# Side-chain changes in an antibody Fv against Listeria booriae acyl carrier protein

The site on this acyl carrier protein from Listeria booriae poses a mixed chemical problem. A helix and its neighboring loops present amides and charged groups, which need polar partners when buried, alongside aromatic and aliphatic side chains, which need close nonpolar cover. All structures and binding effects described here are computed and would need to be confirmed by experiment.

Target sequence: MKNNIDNIIIKAIEKVTRNYNVLELNEDDTLEAFGIKSILLFSFITELESSLNIEFNPIDISPLNFESISAVRLLIKKYVTSI

Starting Fv: VH: QVQLQESGPGLVKPSETLSLTCTVSGGSLNLYRLYSGWIRQPPGKGLEWIGSISPSGTTNYNPSLKSRVTISVDTSKNQFSLKMNSMTAADTAVYYCARIKAISDSEDDPNPSMLILYWGQGTLVTVSS VL: QSALTQPPSVSGAPGQRVAISCTGSSAIIGADFVAHWYQQLPRTAPKLLIYGNTFRRSGVPDRFSGSQSGTSASLVITGLQPEDEADYFCQSNDHSLNALVFGTGTKVTVL

Predicted structure:
């Protein structure tokens, strides 16, 4: 499960940005540093939902939950710990 | 923060087998496009790649060393290992364990570029009688 | 084993610019040359600076930059600092041997 979360995040970044040079996910990295902002953030969220086979609650789709890699990890864990 | 720690003897007698283990903390061995490997550096000299192993156990070795090198992985312990037979004085070097990342221009690149993302601290192995 | 050729040493005063070349043959590197660069401070492990010819790793100062043309790559340090005194290695892949290949190394001395 743990290795799947980061793999899913990296694959989602690649698919949305076409950036196949993602080295690592550091806790304080912003999604913007990978090229995900504005319209691409919506695509990133949709890709996570598709890859995880979930739908995020609208209240969870907030700037704080997507401001950093650590925030995205915590949000995903909220939805996948029930499995 | 990913950390790599080499462990094993610092002194090996000629003709004997070197055995080193690398313990990975702060990250999983089973990560997308990430491999495990070993690199060595004779004192005051350059770097030499020894070999790499995928999380599934597929190995790739430096052709000049292939006949005497075995790299293995134990994902349950988050460890990988190096064995090198028939050690000689020429094998005296600092040995680094490493995490090796693949990057590419496109999704289906048949020839990705491999780089060393994380290095261990290094352990000096001296071959002496 | 094939090696990538680097000058043995370069030097500069603080604040100056130094450049390090890394040259291989097309027979060793294949169609496209991709270089990665490592800094090795005295008595420490190397660390990744530049990857994919031009990308800086997170935390690397922007005075370090990389470029590539043909079978040659270059690492440039502008605004040279005393702490930049180290050995620098380029690294690429020999796709015909499925092997990682390091450059011969360059010692940067800050005067």
């Amino acid at each position: 499960m743990k290795n799947n979360i980061d793999n899913i995040i990296i694959k989602a970044i690649e698919k949305v940005t076409r950036n196949y040079n993602v080295l690592e996910l550091n806790e304080d990295d912003t999604l913007e540093a990978f090229g995900i902002k504005s319209i691409l953030l919506f695509s990133f969220i949709t890709e996570l939902e598709s890859s995880l086979n979930i739908e995020f609650n609208p209240i969870d789709i907030s700037p704080l939950n997507f401001e950093s890699i650590s925030a995205v990890r915590l949000l995903i864990k909220k939805y996948v710990t029930s499995i | 923060q990913v950390q790599l720690q080499e462990s094993g003897p610092g002194l090996v007698k000629p003709s004997e087998t070197l055995s080193l283990t690398c313990t990975v903390s702060g990250g999983s061995l089973n990560l997308y496009r990430l491999y495990s490997g070993w690199i060595r550096q004779p004192p005051g000299k350059g770097l030499e790649w020894i070999g790499s192993i995928s999380p599934s156990g597929t190995t790739n070795y430096n052709p000049s060393l292939k006949s005497r090198v075995t790299i293995s992985v134990d994902t349950s312990k988050n460890q990988f290992s190096l064995k090198m037979n028939s050690m000689t004085a020429a094998d005296t070097a600092v040995y680094y364990c490493a995490r090796i990342k693949a990057i590419s221009d496109s999704e289906d690149d048949p020839n990705p570029s491999m780089l060393i993302l994380y290095w261990g601290q290094g352990t000096l192995v001296t071959v002496s009688s | 084993q094939s090696a990538l050729t680097q000058p043995p040493s370069v030097s500069g005063a603080p604040g100056q610019r130094v450049a390090i070349s890394c040259t291989g043959s097309s027979a060793i590197i294949g169609a496209d040359f991709v270089a990665h660069w490592y800094q090795q401070l005295p008595r420490t492990a190397p660390k990744l600076l530049i990857y994919g010819n031009t990308f800086r790793r997170s935390g690397v100062p922007d005075r370090f930059s990389g470029s590539q043309s043909g079978t040659s790559a270059s690492l440039v340090i502008t605004g040279l600092q005393p702490e930049d005194e180290a050995d620098y290695f380029c690294q690429s892949n020999d796709h015909s041997l499925n092997a990682l290949v390091f450059g011969t190394g360059t010692k940067v001395t800050v005067l």

Numbering is sequential along each chain. Antibody residues are marked heavy or light, and unmarked residues belong to the target. Each step is compared with the template, the best design up to that point.

In the starting model, heavy CDR-H1 meets N3 and the helix running through N7, I10, K11 and E14. Heavy CDR-H3 follows the loop from Y20 to E24, which the light chain also reaches.

## CDR-H1 and the light-chain contacts

With heavy Y32R/R33T, the Fv is far less likely to bind, by the model. In the template, heavy Y32 lies against N7, I10, K11 and E14, hydrogen bonding to E14 and, through its backbone, to N7. Heavy R33 only grazes E14 and Y20. Losing the ring or moving the positive charge could be costly, but the variant has no reliable pose from which to judge.

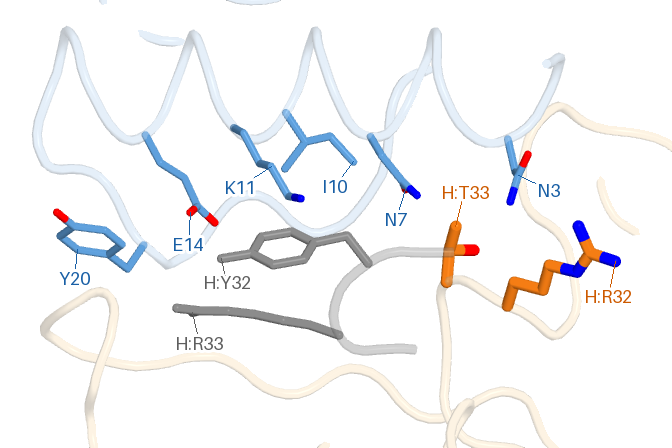
Heavy Y32R/R33T overlaid on the template pose near N7, I10, K11 and E14, with old side chains in gray, new ones in orange and target residues in blue. Throughout, dashed lines are the polar contacts of just the one model drawn; the text follows the consensus of the predictions, so the two can differ.

Heavy N30D with light Y51W gives higher predicted affinity and becomes the template. Heavy position 30, previously marginal, now hydrogen bonds to N7 through its backbone. At light framework position 51, tyrosine covers L23, whereas the broader indole reaches N21 as well. Either gain could contribute.

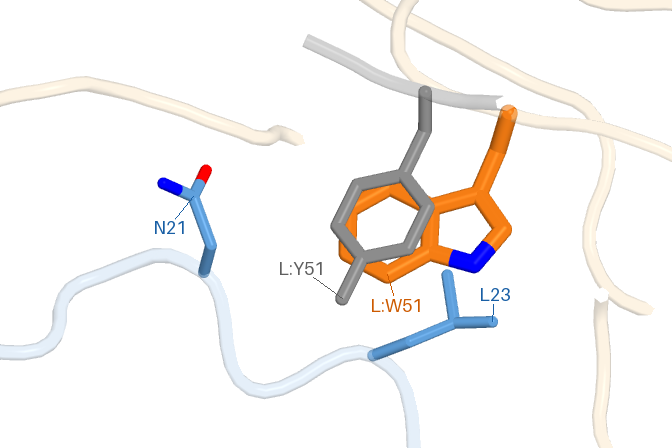
Light Y51W beside N21 and L23.

Predicted affinity is lower for heavy D30N/Y32W/K101Y, and the template stands. Heavy N30 keeps the backbone bond to N7. Heavy W32 preserves the hydrogen bonds of tyrosine but packs only on I10 and K11. Heavy Y101, like the lysine, bonds to the V22 backbone and touches L23, and it adds packing on N21 and V22. Heavy R33 gains a bond to the Y20 backbone, while light L48 leaves L23. The poorer fit on the helix may outweigh these additions.

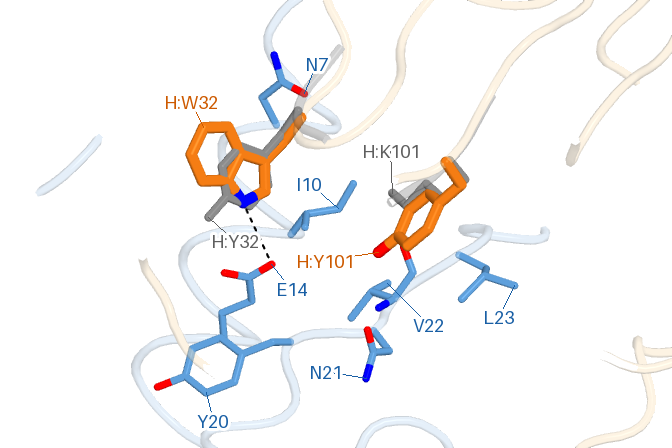
Heavy Y32W/K101Y with N7, I10, E14 and the loop from Y20 to L23.

The combination of heavy D30S/D105N and light R57E is computed to be strongly unfavorable and is dropped. No dependable pose emerges. In the template, heavy D30 bonds to N7 through its backbone, heavy D105 sits at the fringe, and light R57 forms a salt bridge with E24. Reversing that charge would put like charges together, a plausible but unisolated cause.

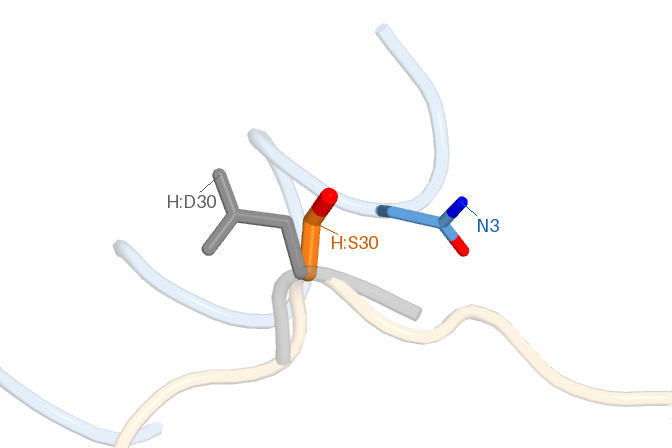
Heavy D30S near N3.

## Packing around N21 and L23

Heavy L31M/I103L raises predicted affinity, and both changes are carried forward. The long, flexible heavy M31 packs on N4 and N7, where leucine makes little contact with the target. Heavy L103 keeps the contact of isoleucine with N21 and adds L23. Moving the branch point away from the backbone may let the side chain span both.

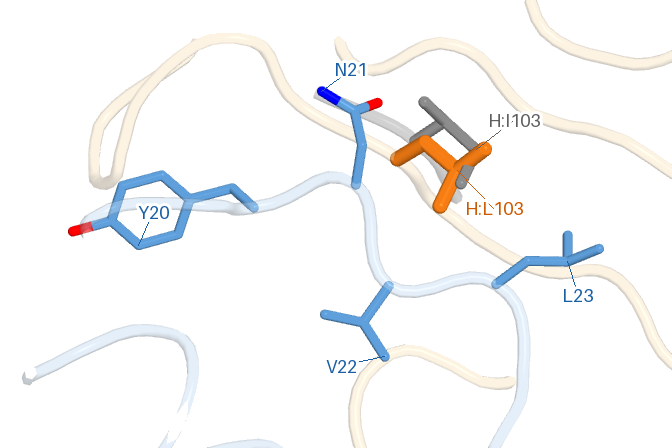
Heavy I103L against Y20, N21, V22 and L23.

Pairing heavy S106Q with light W51D lowers predicted affinity sharply, so neither is kept. Heavy position 106 remains at the edge of Y20. Light D51 still touches L23 but cannot reach N21, and the contacts of light L48 with L23 and heavy M31 with N4 disappear, although heavy Y118 bonds to E24. The likely cost is a small carboxylate replacing an aromatic cover for leucine.

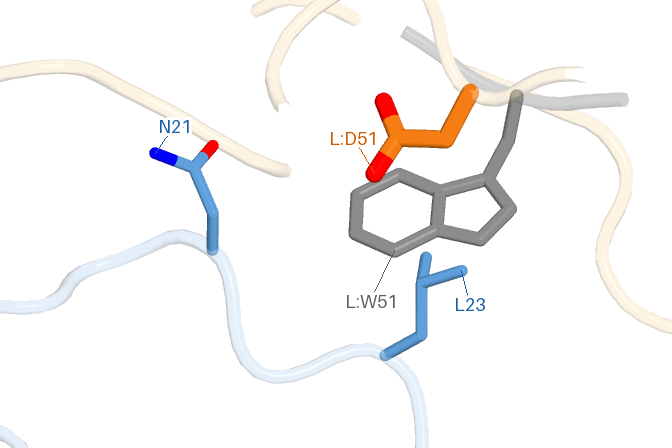
Light W51D beside N21 and L23.

The model rates heavy S104M/E107D less likely to bind, leaving the template in place. The backbone of heavy S104 hydrogen bonds to the Y20 backbone and to N21, and both bonds are absent with methionine. Heavy D107 still packs on Y20, but heavy L103 loses L23 and heavy M31 loses N4. The pattern suggests that CDR-H3 slips out of register with the target loop.

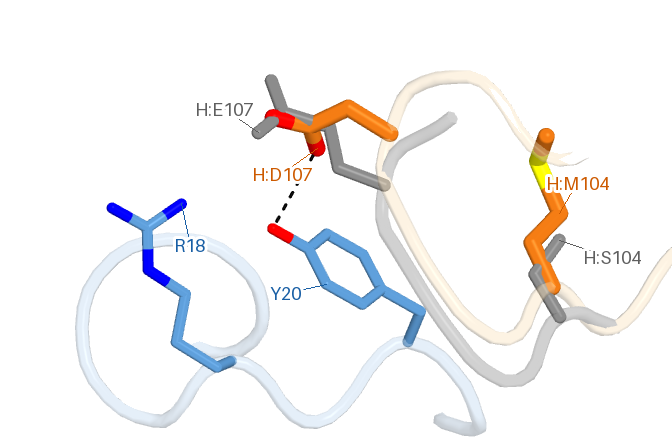
Heavy S104M/E107D near R18 and Y20.

For heavy K101L/L103Y with light R57N, predicted affinity is much lower, and the set is discarded. Leucine lacks the amine with which heavy K101 bonds to the V22 backbone, and asparagine cannot replace the salt bridge from light R57 to E24. Tyrosine also adds bulk where heavy L103 fits against N21 and L23. Without a trustworthy pose, these effects cannot be separated.

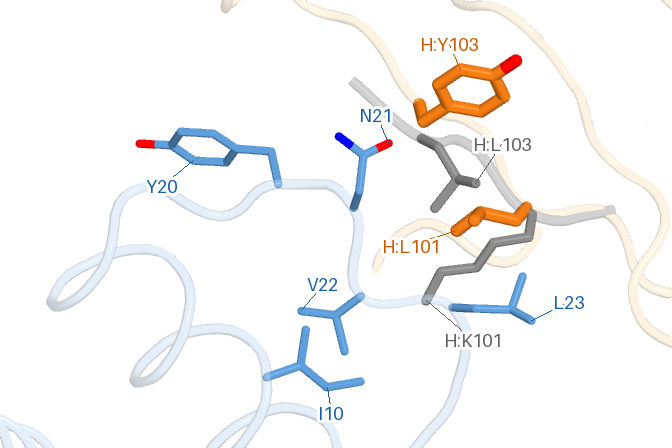
Heavy K101L/L103Y overlaid on the template pose near I10 and the loop from Y20 to L23.

## CDR-H3 along Y20 and CDR-H1 along the helix

Heavy Y32Q/S104L/S106F is computed to be about neutral and is not adopted. Heavy Q32 retains the hydrogen bonds to N7 and E14 but packs only on K11. Heavy L104 preserves the backbone bonds to Y20 and N21 and adds packing on Y20, while heavy F106 stays peripheral. Heavy E107 gains a salt bridge with R18. Gains along the loop may offset the lost ring, and a larger residue at heavy 104 evidently need not break the backbone pairing.

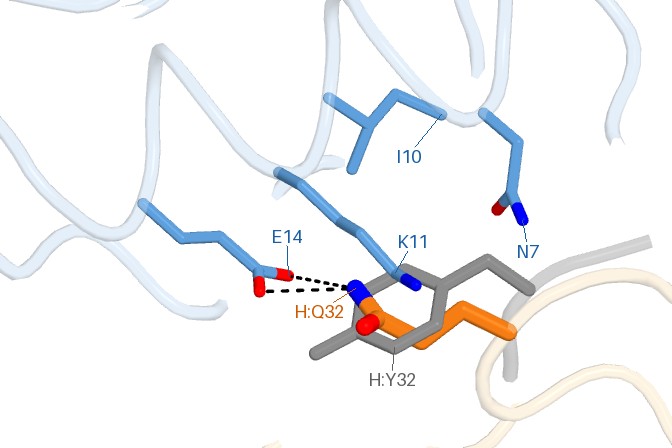
Heavy Y32Q facing N7, I10, K11 and E14.

Heavy L103F/D105G/Y118W makes binding far less likely, by the model, and the template is retained. Heavy F103 touches N21 but not L23, and heavy S104 loses its backbone bond to Y20. Heavy G105 and heavy W118 are marginal, like the residues they replace. Heavy S28 and heavy M31 now meet N3, the latter leaving N4. The ring may displace CDR-H3, though glycine could also loosen it.

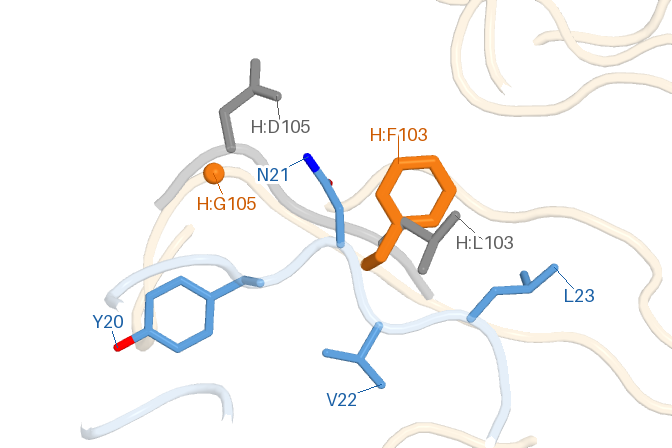
Heavy L103F/D105G beside Y20, N21, V22 and L23.

A large drop in predicted affinity accompanies heavy R33G/K101Y/L115I, which is set aside. In the template, heavy R33 forms a salt bridge with E14, heavy K101 bonds to the V22 backbone, and both heavy K101 and heavy L115 pack on L23. The variant cannot be placed with confidence. Tyrosine at heavy 101 allows a defined pose in an earlier step, so the lost salt bridge or the altered branching at heavy 115 may add to the damage.

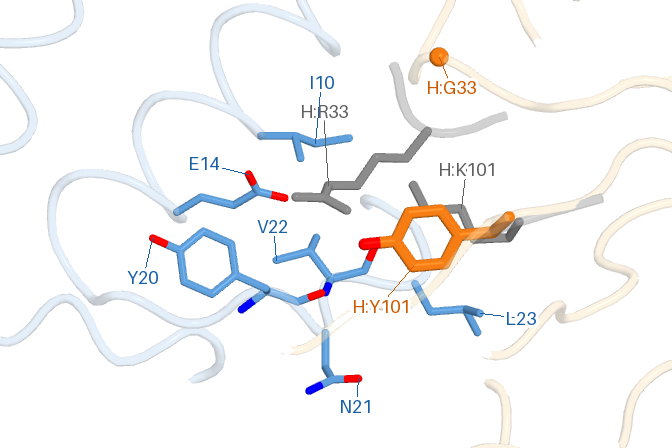
Heavy R33G/K101Y overlaid on the template pose near I10, E14 and the loop from Y20 to L23.

Heavy G27S/S104G/D105Q is computed to be favorable and becomes the template. The changed residues themselves add little: heavy S27 brushes K2 and N3, heavy Q105 brushes Y20, and heavy G104 keeps the backbone bonds of serine. Elsewhere, heavy K101 gains a bond to the L23 backbone, heavy S106 replaces heavy E107 on Y20, and heavy M31 moves from N4 to N3. The benefit may therefore come from how the loops settle.

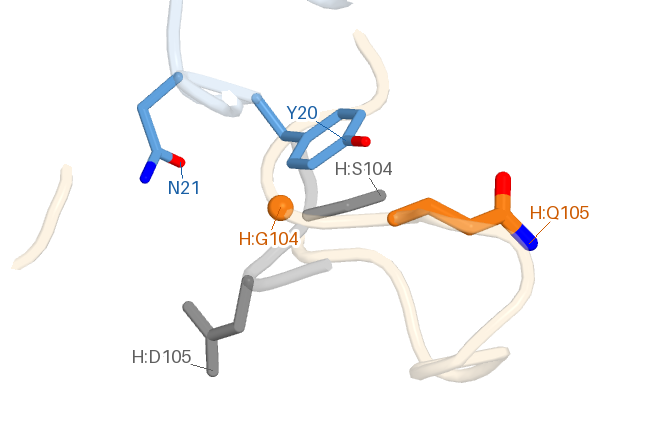
Heavy S104G/D105Q next to Y20 and N21.

## The rim of the site and the CDR-H3 backbone

Predicted affinity is essentially unchanged by heavy S28A/L34V, which is not carried forward. Heavy A28 trades packing on N3 for a hydrogen bond from its backbone to that residue, and heavy position 34 has no persistent contact in either form. Heavy M31 leaves N3, and heavy K101 loses its bond to the L23 backbone. These small shifts appear to balance.

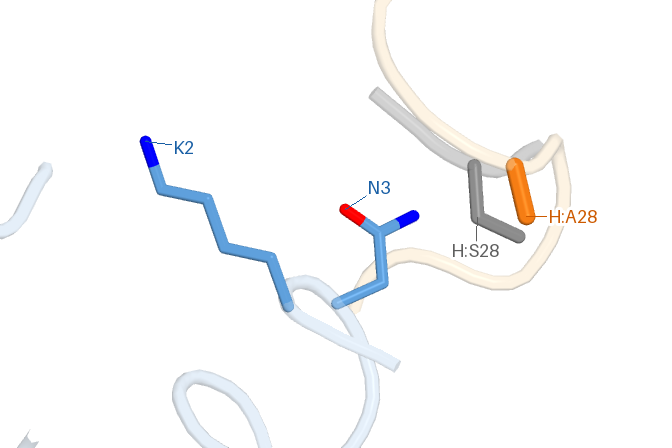
Heavy S28A near K2 and N3.

With heavy M114S and light S58T, the Fv is about as likely to bind as the template, by the model, and the template stays. Heavy position 114 remains clear of the target. Light T58 packs on and hydrogen bonds to N26, which serine scarcely reaches. That gain may be offset as heavy L103 leaves L23 and heavy K101 loses its bond to the L23 backbone.

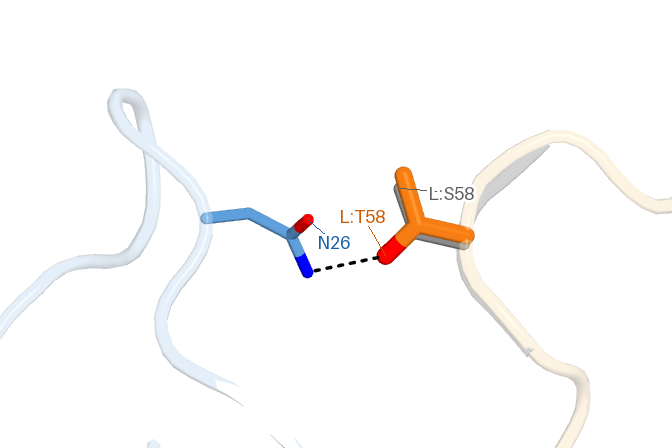
Light S58T beside N26.

Heavy G104F/L117P is computed to be highly unfavorable and is not retained. Heavy F104 packs on Y20 but lacks the backbone bonds of glycine to Y20 and N21. Heavy P117 still touches L23, yet heavy L103 loses L23, heavy K101 loses its bond to the L23 backbone, and heavy S106 leaves Y20. New contacts from heavy E107 to R18 and Y20, and from heavy Y118 to E24, do not compensate. Either the ring or the rigid proline could distort CDR-H3.

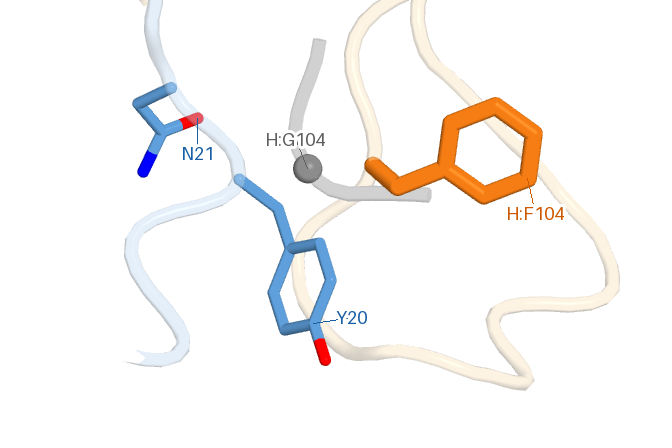
Heavy G104F against Y20 and N21.

Light I29T/S58T leaves predicted affinity about level, so the template is unchanged. Light position 29 makes no steady contact before or after. Light T58 again packs on and bonds to N26, this time with no losses elsewhere. An exposed hydrogen bond may be worth little because water can serve equally well.

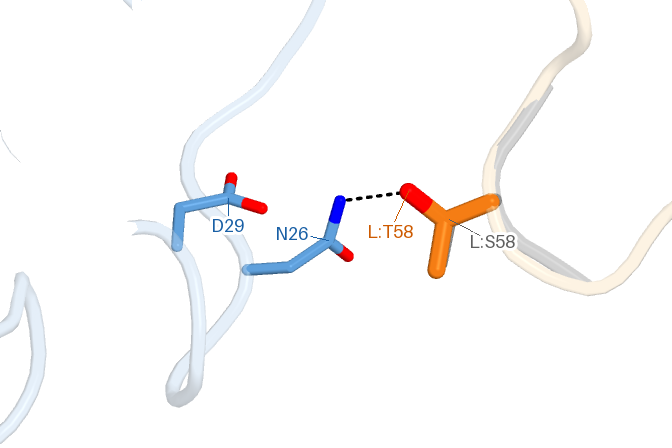
Light S58T with N26 and D29.

Predicted affinity is far lower with heavy D30N/L103F, and both changes are dropped. Heavy N30 keeps its backbone bond to N7, while heavy F103 again touches N21 without L23. Heavy G104 loses its backbone bond to Y20, and heavy K101 its bond to the L23 backbone. The same loss of Y20 pairing in both heavy L103F variants implicates the ring, although neither tests it alone.

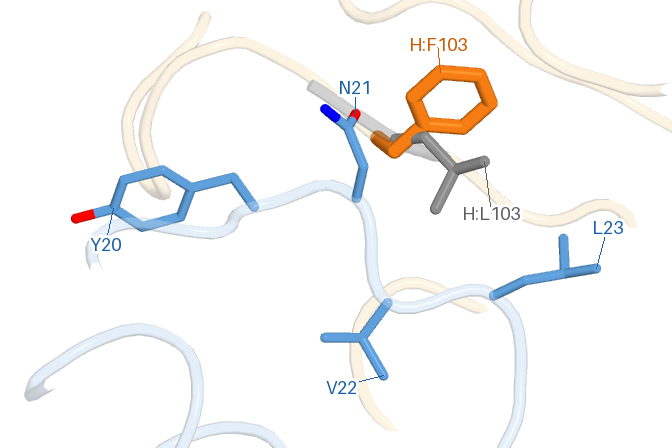
Heavy L103F beside Y20, N21, V22 and L23.

## What the target asks of a binder

The best design carries heavy G27S/N30D/L31M/I103L/S104G/D105Q and light Y51W. Its predicted affinity is far higher than that of the starting Fv, and its interface is modelled with moderate confidence.

Final Fv: VH: QVQLQESGPGLVKPSETLSLTCTVSGSSLDMYRLYSGWIRQPPGKGLEWIGSISPSGTTNYNPSLKSRVTISVDTSKNQFSLKMNSMTAADTAVYYCARIKALGQSEDDPNPSMLILYWGQGTLVTVSS VL: QSALTQPPSVSGAPGQRVAISCTGSSAIIGADFVAHWYQQLPRTAPKLLIWGNTFRRSGVPDRFSGSQSGTSASLVITGLQPEDEADYFCQSNDHSLNALVFGTGTKVTVL

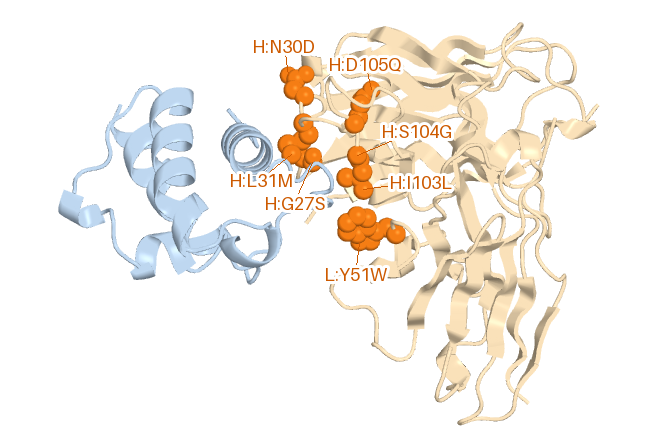
The final complex, with the target in pale blue, the Fv in pale orange and side chains that differ from the start as orange spheres.

The predictions favor a nonpolar enclosure for L23, built from heavy L103, L115 and L117, light L48 and W51, and the stem of heavy K101. Leucine at heavy 103 and tryptophan at light 51 also cover N21. Beside this patch, the amine of heavy K101 serves the V22 and L23 backbone, and heavy position 104 pairs with Y20 and N21 through its own backbone. Glycine, serine and leucine can all preserve that pairing.

On the helix, the model favors a residue at heavy 32 that both packs and hydrogen bonds to E14, with tyrosine giving the widest cover. Heavy D30 bonds to N7 through its backbone, heavy M31 packs on N3, and the arginines at heavy 33 and light 57 match E14 and E24.

Although the changes are never tested singly, the predictions argue against aromatic residues at heavy 103, a carboxylate at light 51, removal of either arginine, and anything that pulls the CDR-H3 backbone away from Y20. Extra rim contacts, such as the one to N26, bring no clear computed benefit.